# Design review: a minibinder against an alpha/beta fold hydrolase

The target was an alpha/beta fold hydrolase from Alphaproteobacteria.

Target sequence: MVLPGFLATDRSTLGLQKALAGAGYRVTGWGLGINRGVSARTLDDIVAQVERFGGGRPTILVGWSLGGIYAREVAKKRPDLVAKVITMGSPFSGHPRANNVWRLYELIARHPVDAPPIEAELAQKPPVPTIALWSRKDGIVAPAAARGQDGERDRAIELECSHMAFAVSSKAWPHVVAAVRDG

Starting binder sequence: SSEEEEKQARLEKAKAKLRKELKAKADEFDRVGKELGLEETPMFKILDEFKQIFVYDMTKMLDDGEIDVEDSVDGIAAMLESFFEVLIEKLRQ

Every structure and binding outcome described here was predicted by computation, and none was measured.

## I46V

Relative to the starting design, which served as the current lead, I46V was likely neutral for binding. Ile46, in binder helix 2, lay against the target's Arg103 and Leu107. The shorter valine still reached both, suggesting that the extra carbon added little. Ile46 was kept.

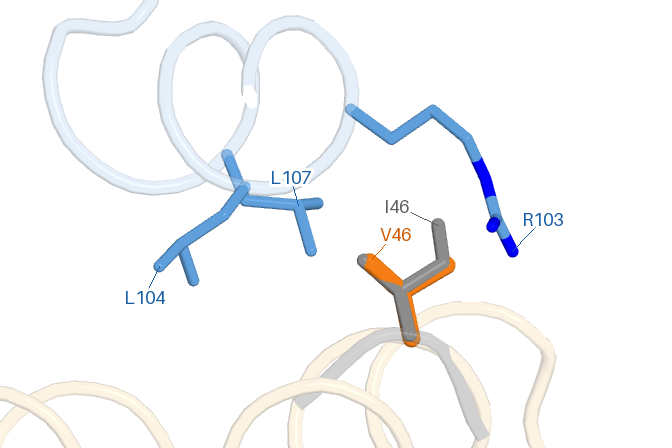
I46V near target Arg103, Leu104 and Leu107, with the old side chain gray, the new one orange and target residues blue. Dashes in these pictures mark polar contacts in a single prediction; the text counts only contacts that most of the models share.

## D71R

D71R moved predicted binding in neither direction. Asp71, in binder helix 3, formed a salt bridge with target Lys18 and rested on target Trp173. Arginine gave up the bridge and only grazed the target's Ser170 and Trp173, so the charge pair appeared dispensable. The current lead was unchanged.

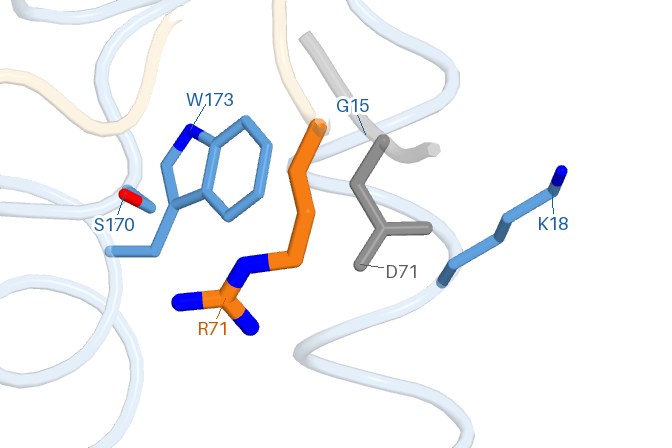
D71R with target Gly15, Lys18, Ser170 and Trp173.

## E81Q

Compared with the current lead, E81Q was predicted to preserve affinity. Glu81 in binder helix 3 paired with target Arg11, whereas the uncharged glutamine held no lasting contact. Salt bridges often yield little net energy because water competes for both charges, which may have applied here. Glu81 stayed.

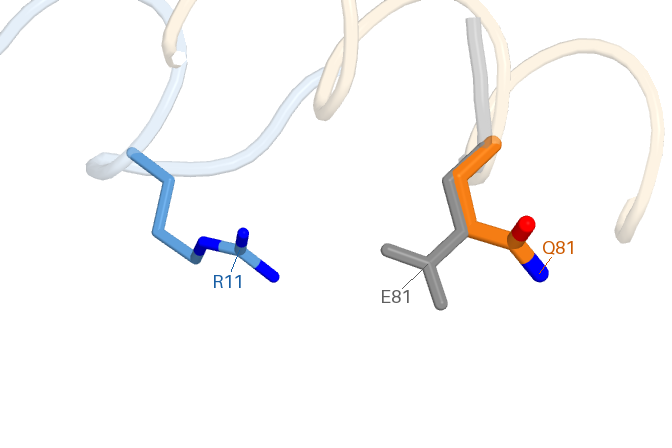
E81Q beside target Arg11.

## A78S

Modelled binding strength for the A78S mutant seemed level with the current lead. Ala78 in binder helix 3 sat against target Arg11. Serine kept that contact and added a hydrogen bond to target Thr9, perhaps only repaying the cost of taking its hydroxyl out of water. It was not adopted.

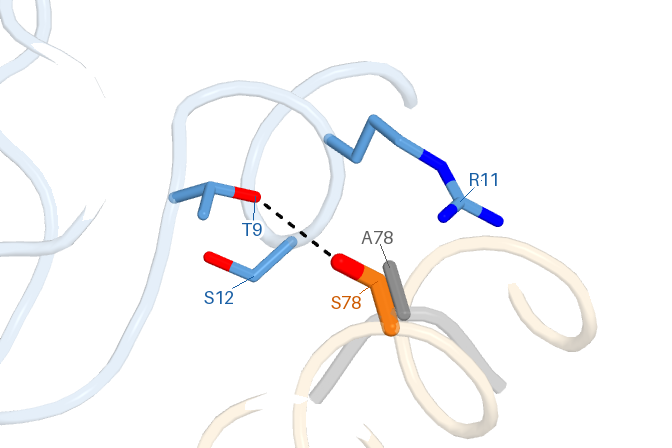
A78S with target Thr9, Arg11 and Ser12.

## I46R

I46R was likely neutral for binding relative to the current lead. Where isoleucine had covered target Arg103 and Leu107, arginine merely brushed Leu107. Binder Glu49 also lost its salt bridge to target Arg103, while binder Lys90 no longer sat near the like charge of target Arg110. These effects may have offset one another. Ile46 again remained.

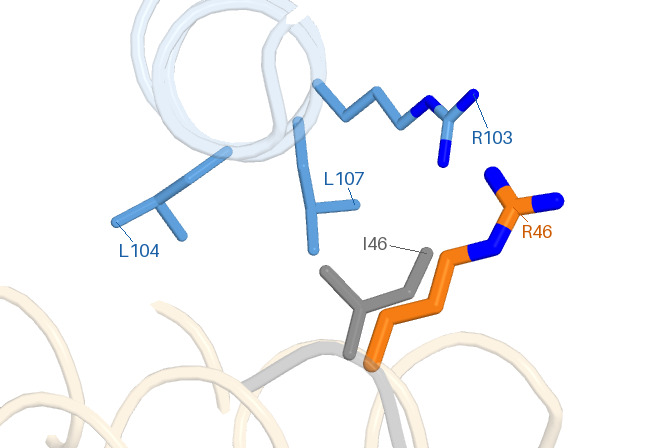
I46R with target Arg103, Leu104 and Leu107.

## S2D

For S2D, computed binding showed no clear shift from the current lead. Neither serine nor aspartate at this position, at the start of binder helix 1, engaged the target, consistent with a site away from the interface. Ser2 was retained.

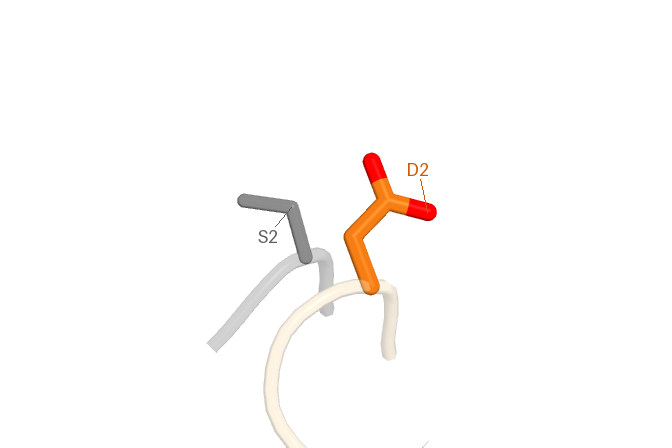
S2D, with no target residue close enough to be drawn.

## G75S

G75S was predicted to maintain the affinity of the current lead. Gly75 in binder helix 3 only skimmed target Arg11, Ser12 and Val168. Serine hydrogen-bonded to the target backbone at Ser12 and Gly15 and nestled against Ser12 and Val168. Elsewhere, binder Met58 reached target Met164, and binder Ser72 bonded to the backbone of target Ser170. The added contacts did not explain the flat result, and Gly75 stayed.

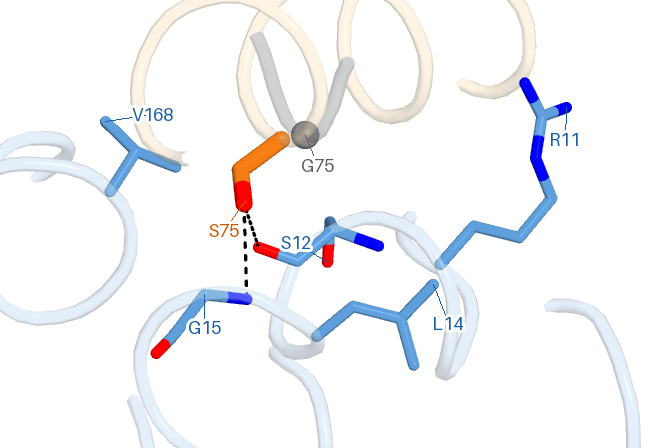
G75S with target Arg11, Ser12, Gly15 and Val168.

## D71L

In the models, the D71L mutant seemed to bind about as strongly as the current lead. Leucine preserved the packing against target Trp173 but could not pair with target Lys18. Together with D71R, this suggested that binder position 71 tolerated negative, positive and nonpolar side chains alike. Asp71 was kept.

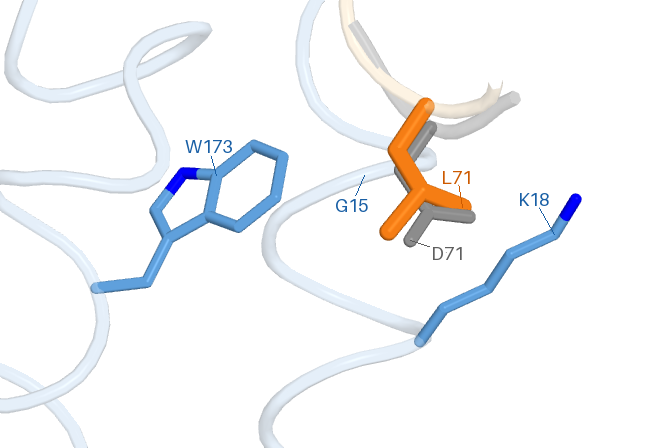
D71L with target Gly15, Lys18 and Trp173.

## V86I

Against the current lead, V86I was expected to be neutral for binding. Val86 in binder helix 3 touched the target's Leu7 and Ile108, and isoleucine extended this to Ile34. Both branched side chains suited this nonpolar patch, where valine was apparently enough. The replacement was set aside.

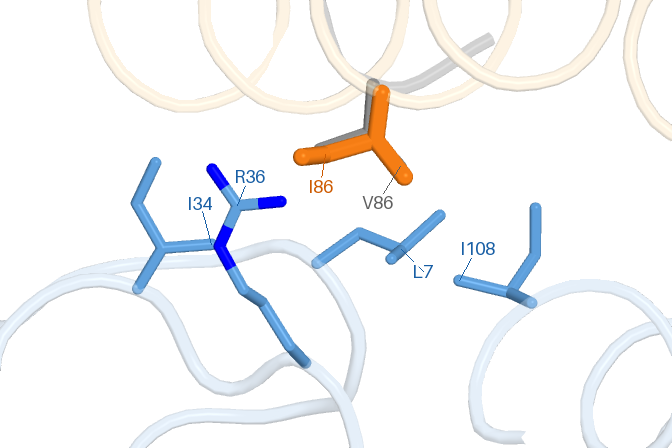
V86I with target Leu7, Ile34, Arg36 and Ile108.

## S72L

S72L moved predicted binding downward from the current lead. Ser72 in binder helix 3 hydrogen-bonded to the backbone of target Val168. Leucine exchanged that bond for packing against target Val168, Ser169 and Trp173, and binder Ile53 came away from target Ile140. The nonpolar contact seemed a poor substitute for a small, well-placed hydroxyl, and Ser72 stayed.

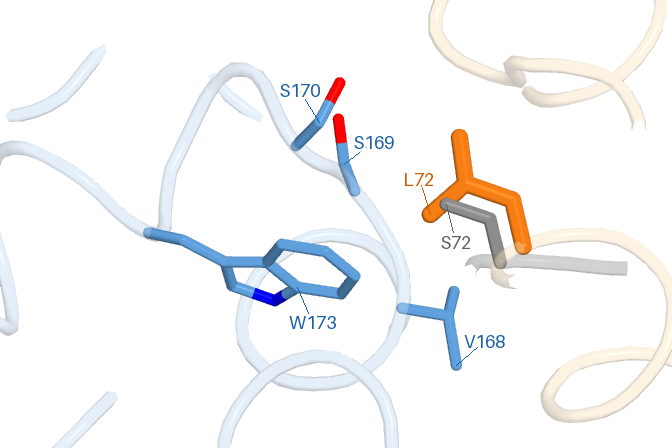
S72L with target Val168, Ser169, Ser170 and Trp173.

## E85T

E85T was predicted to leave affinity about where the current lead had it. Glu85 in binder helix 3 made only glancing contact with target Ile34, and threonine made none that persisted. There was probably little to lose at this peripheral position. Glu85 was retained.

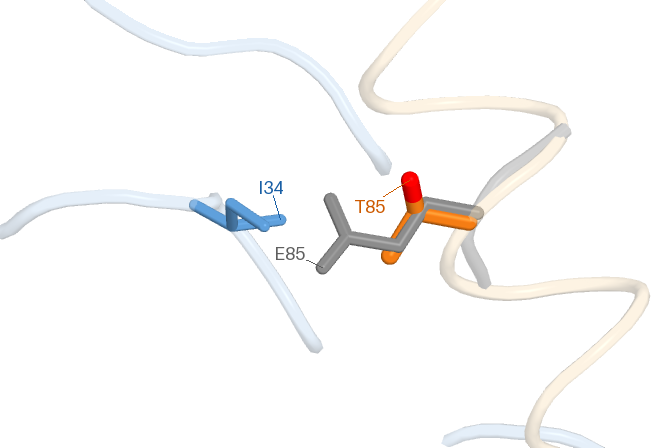
E85T beside target Ile34.

## S72F

Computed binding strength for the S72F mutant seemed lower than for the current lead. Phenylalanine lost the backbone hydrogen bond to target Val168 and scarcely met that residue. Binder Ile53 again left target Ile140, and binder Asp57 lost its bond to the backbone of target Met164. Both replacements of Ser72 added bulk and removed the hydroxyl, so either change could have been responsible. Serine was kept.

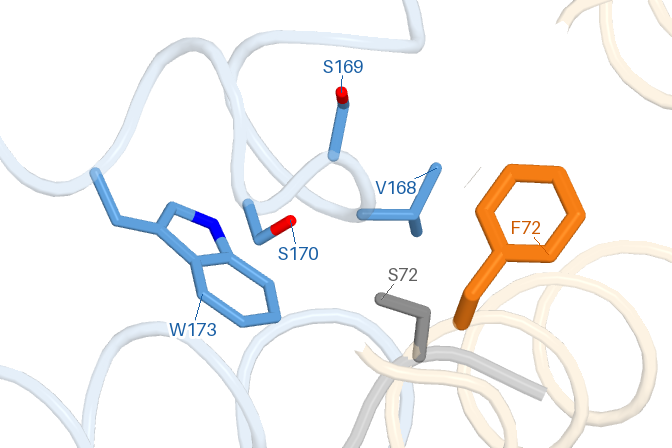
S72F with target Val168, Ser169, Ser170 and Trp173.

## D57Q

Relative to the current lead, D57Q was predicted to be highly beneficial for binding. Asp57 in binder helix 2 had hydrogen-bonded to the target backbone at His163 and Met164. Glutamine instead lay against target Gly139 and Met164. Binder Ile53 switched from target Ile140 to Asn100, and Glu66 in the binder loop gained a bond to the backbone of target Ser162.

A longer, neutral side chain may have been cheaper to bury than a carboxylate, though the rearranged contacts could also have contributed. This mutant became the current lead.

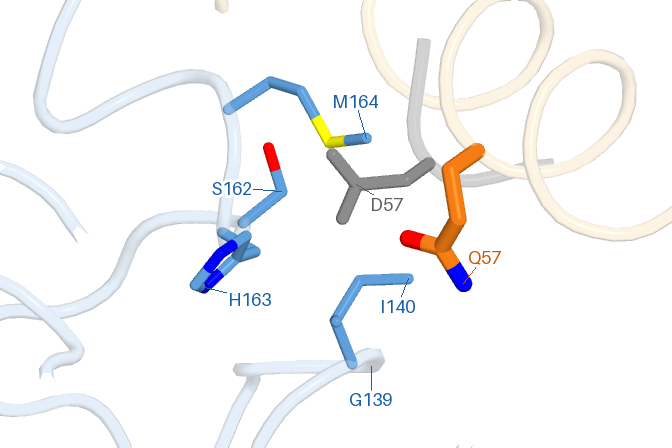
D57Q with target Gly139, Ile140, Ser162, His163 and Met164.

## E89V

Added to D57Q, E89V left predicted binding essentially unmoved. Glu89 in binder helix 3 formed a salt bridge with target Arg36, while valine found no stable partner. As at binder positions 71 and 81, the charge pair seemed individually expendable. The current lead kept Glu89.

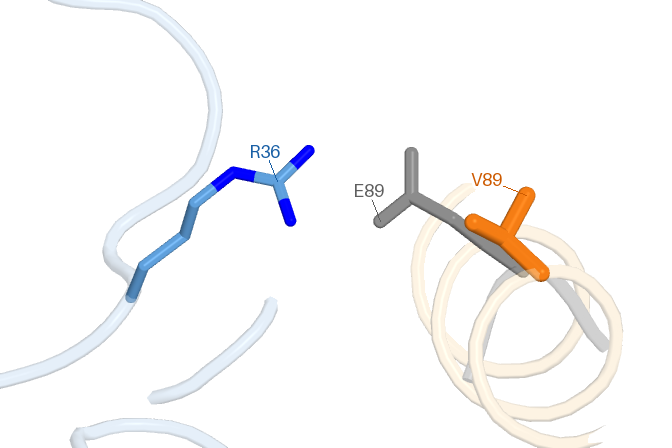
E89V beside target Arg36.

## G75N

Compared with the current lead, G75N was predicted to preserve affinity. In place of glycine's faint contacts, asparagine hydrogen-bonded to the target backbone at Arg11 and Gly15 and leaned on target Ser12 and Val168. As with serine, the cost of burying a polar group may have cancelled the new bonds. Gly75 remained.

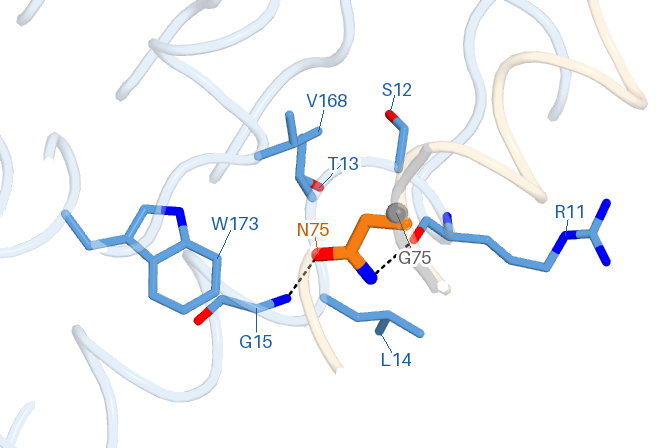
G75N with target Arg11, Ser12, Gly15 and Val168.

## I53N

The I53N mutant seemed, by computation, to bind less strongly than the current lead. Ile53 in binder helix 2 rested on target Asn100, whereas asparagine hydrogen-bonded to the backbone of target Gly139. Binder Asp71 gained packing with target Trp173, but binder Ile46 parted from target Arg103, and binder Val69 from target Ser170 and Trp173. These scattered changes suggested that the nonpolar side chain helped seat the binder. Ile53 was kept.

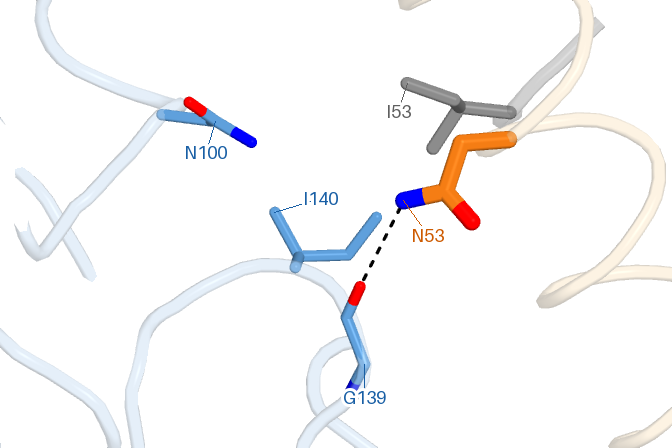
I53N with target Asn100, Gly139 and Ile140.

## I76A

I76A was expected to benefit binding relative to the current lead. Ile76 in binder helix 3 pressed against target Val168, which alanine hardly reached. Reduced contact did not itself explain the gain, although a smaller side chain may have let neighbouring parts of the binder settle closer. This mutant, carrying D57Q and I76A, became the current lead.

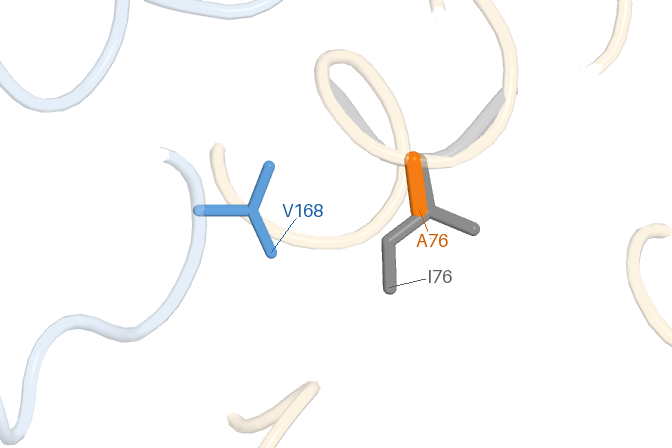
I76A beside target Val168.

## K90V

K90V sent predicted binding neither up nor down from the current lead. Lys90 in binder helix 3 bonded to the backbone of target Leu107 and lay along Leu107 and Ile108, but was near the positive charge of target Arg110. Valine only brushed target Ile108, so relief from repulsion may have balanced the lost contacts. Lys90 stayed.

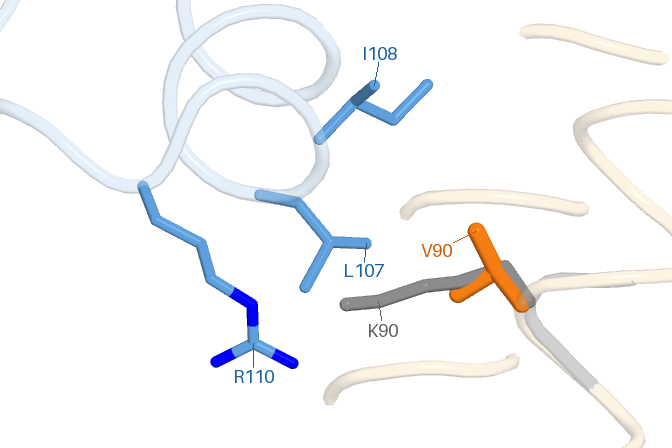
K90V with target Leu107, Ile108 and Arg110.

## D57Q with I76A

The best design overall carried D57Q and I76A. It was predicted to bind far better than the starting design, with a confidently modelled interface.

Final binder sequence: SSEEEEKQARLEKAKAKLRKELKAKADEFDRVGKELGLEETPMFKILDEFKQIFVYQMTKMLDDGEIDVEDSVDGAAAMLESFFEVLIEKLRQ

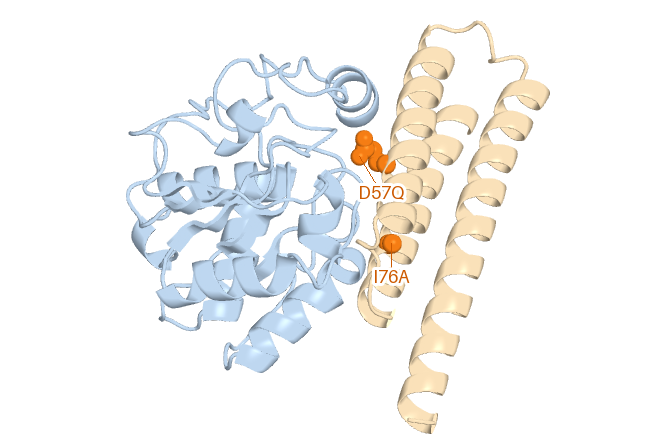
The whole final complex, with the target pale blue, the binder pale orange and the D57Q and I76A side chains as orange spheres.

## What the predictions favored

The modelled interface rested on largely nonpolar faces of binder helices 2 and 3. Binder Met43, Ile46, Leu47 and Phe50 covered the target's Val101, Arg103, Leu104 and Leu107. Binder Phe54, Met61 and Met79 gathered around target Met164, while binder Phe83 and Val86 met target Leu7, whose backbone bonded to binder Ser82. The binder loop added hydrogen bonds from Gly65, Glu66 and Asp68 to target Ser162 and Ser169 through Lys171. Of these binder positions, only 46 and 86 were varied, so the roles of the others were inferred from contacts alone.

The clearest preferences in the binder were for glutamine over aspartate at 57, small alanine over isoleucine at 76, a small hydrogen-bonding serine at 72 and nonpolar isoleucine at 53. The predictions argued against bulky nonpolar residues at 72 and asparagine at 53. They were largely indifferent to losing a single salt bridge at 71, 81 or 89, and did not reward extra hydrogen bonds at 75 or 78. They chiefly favored a good fit in size and polarity beside the target's Met164 and Val168.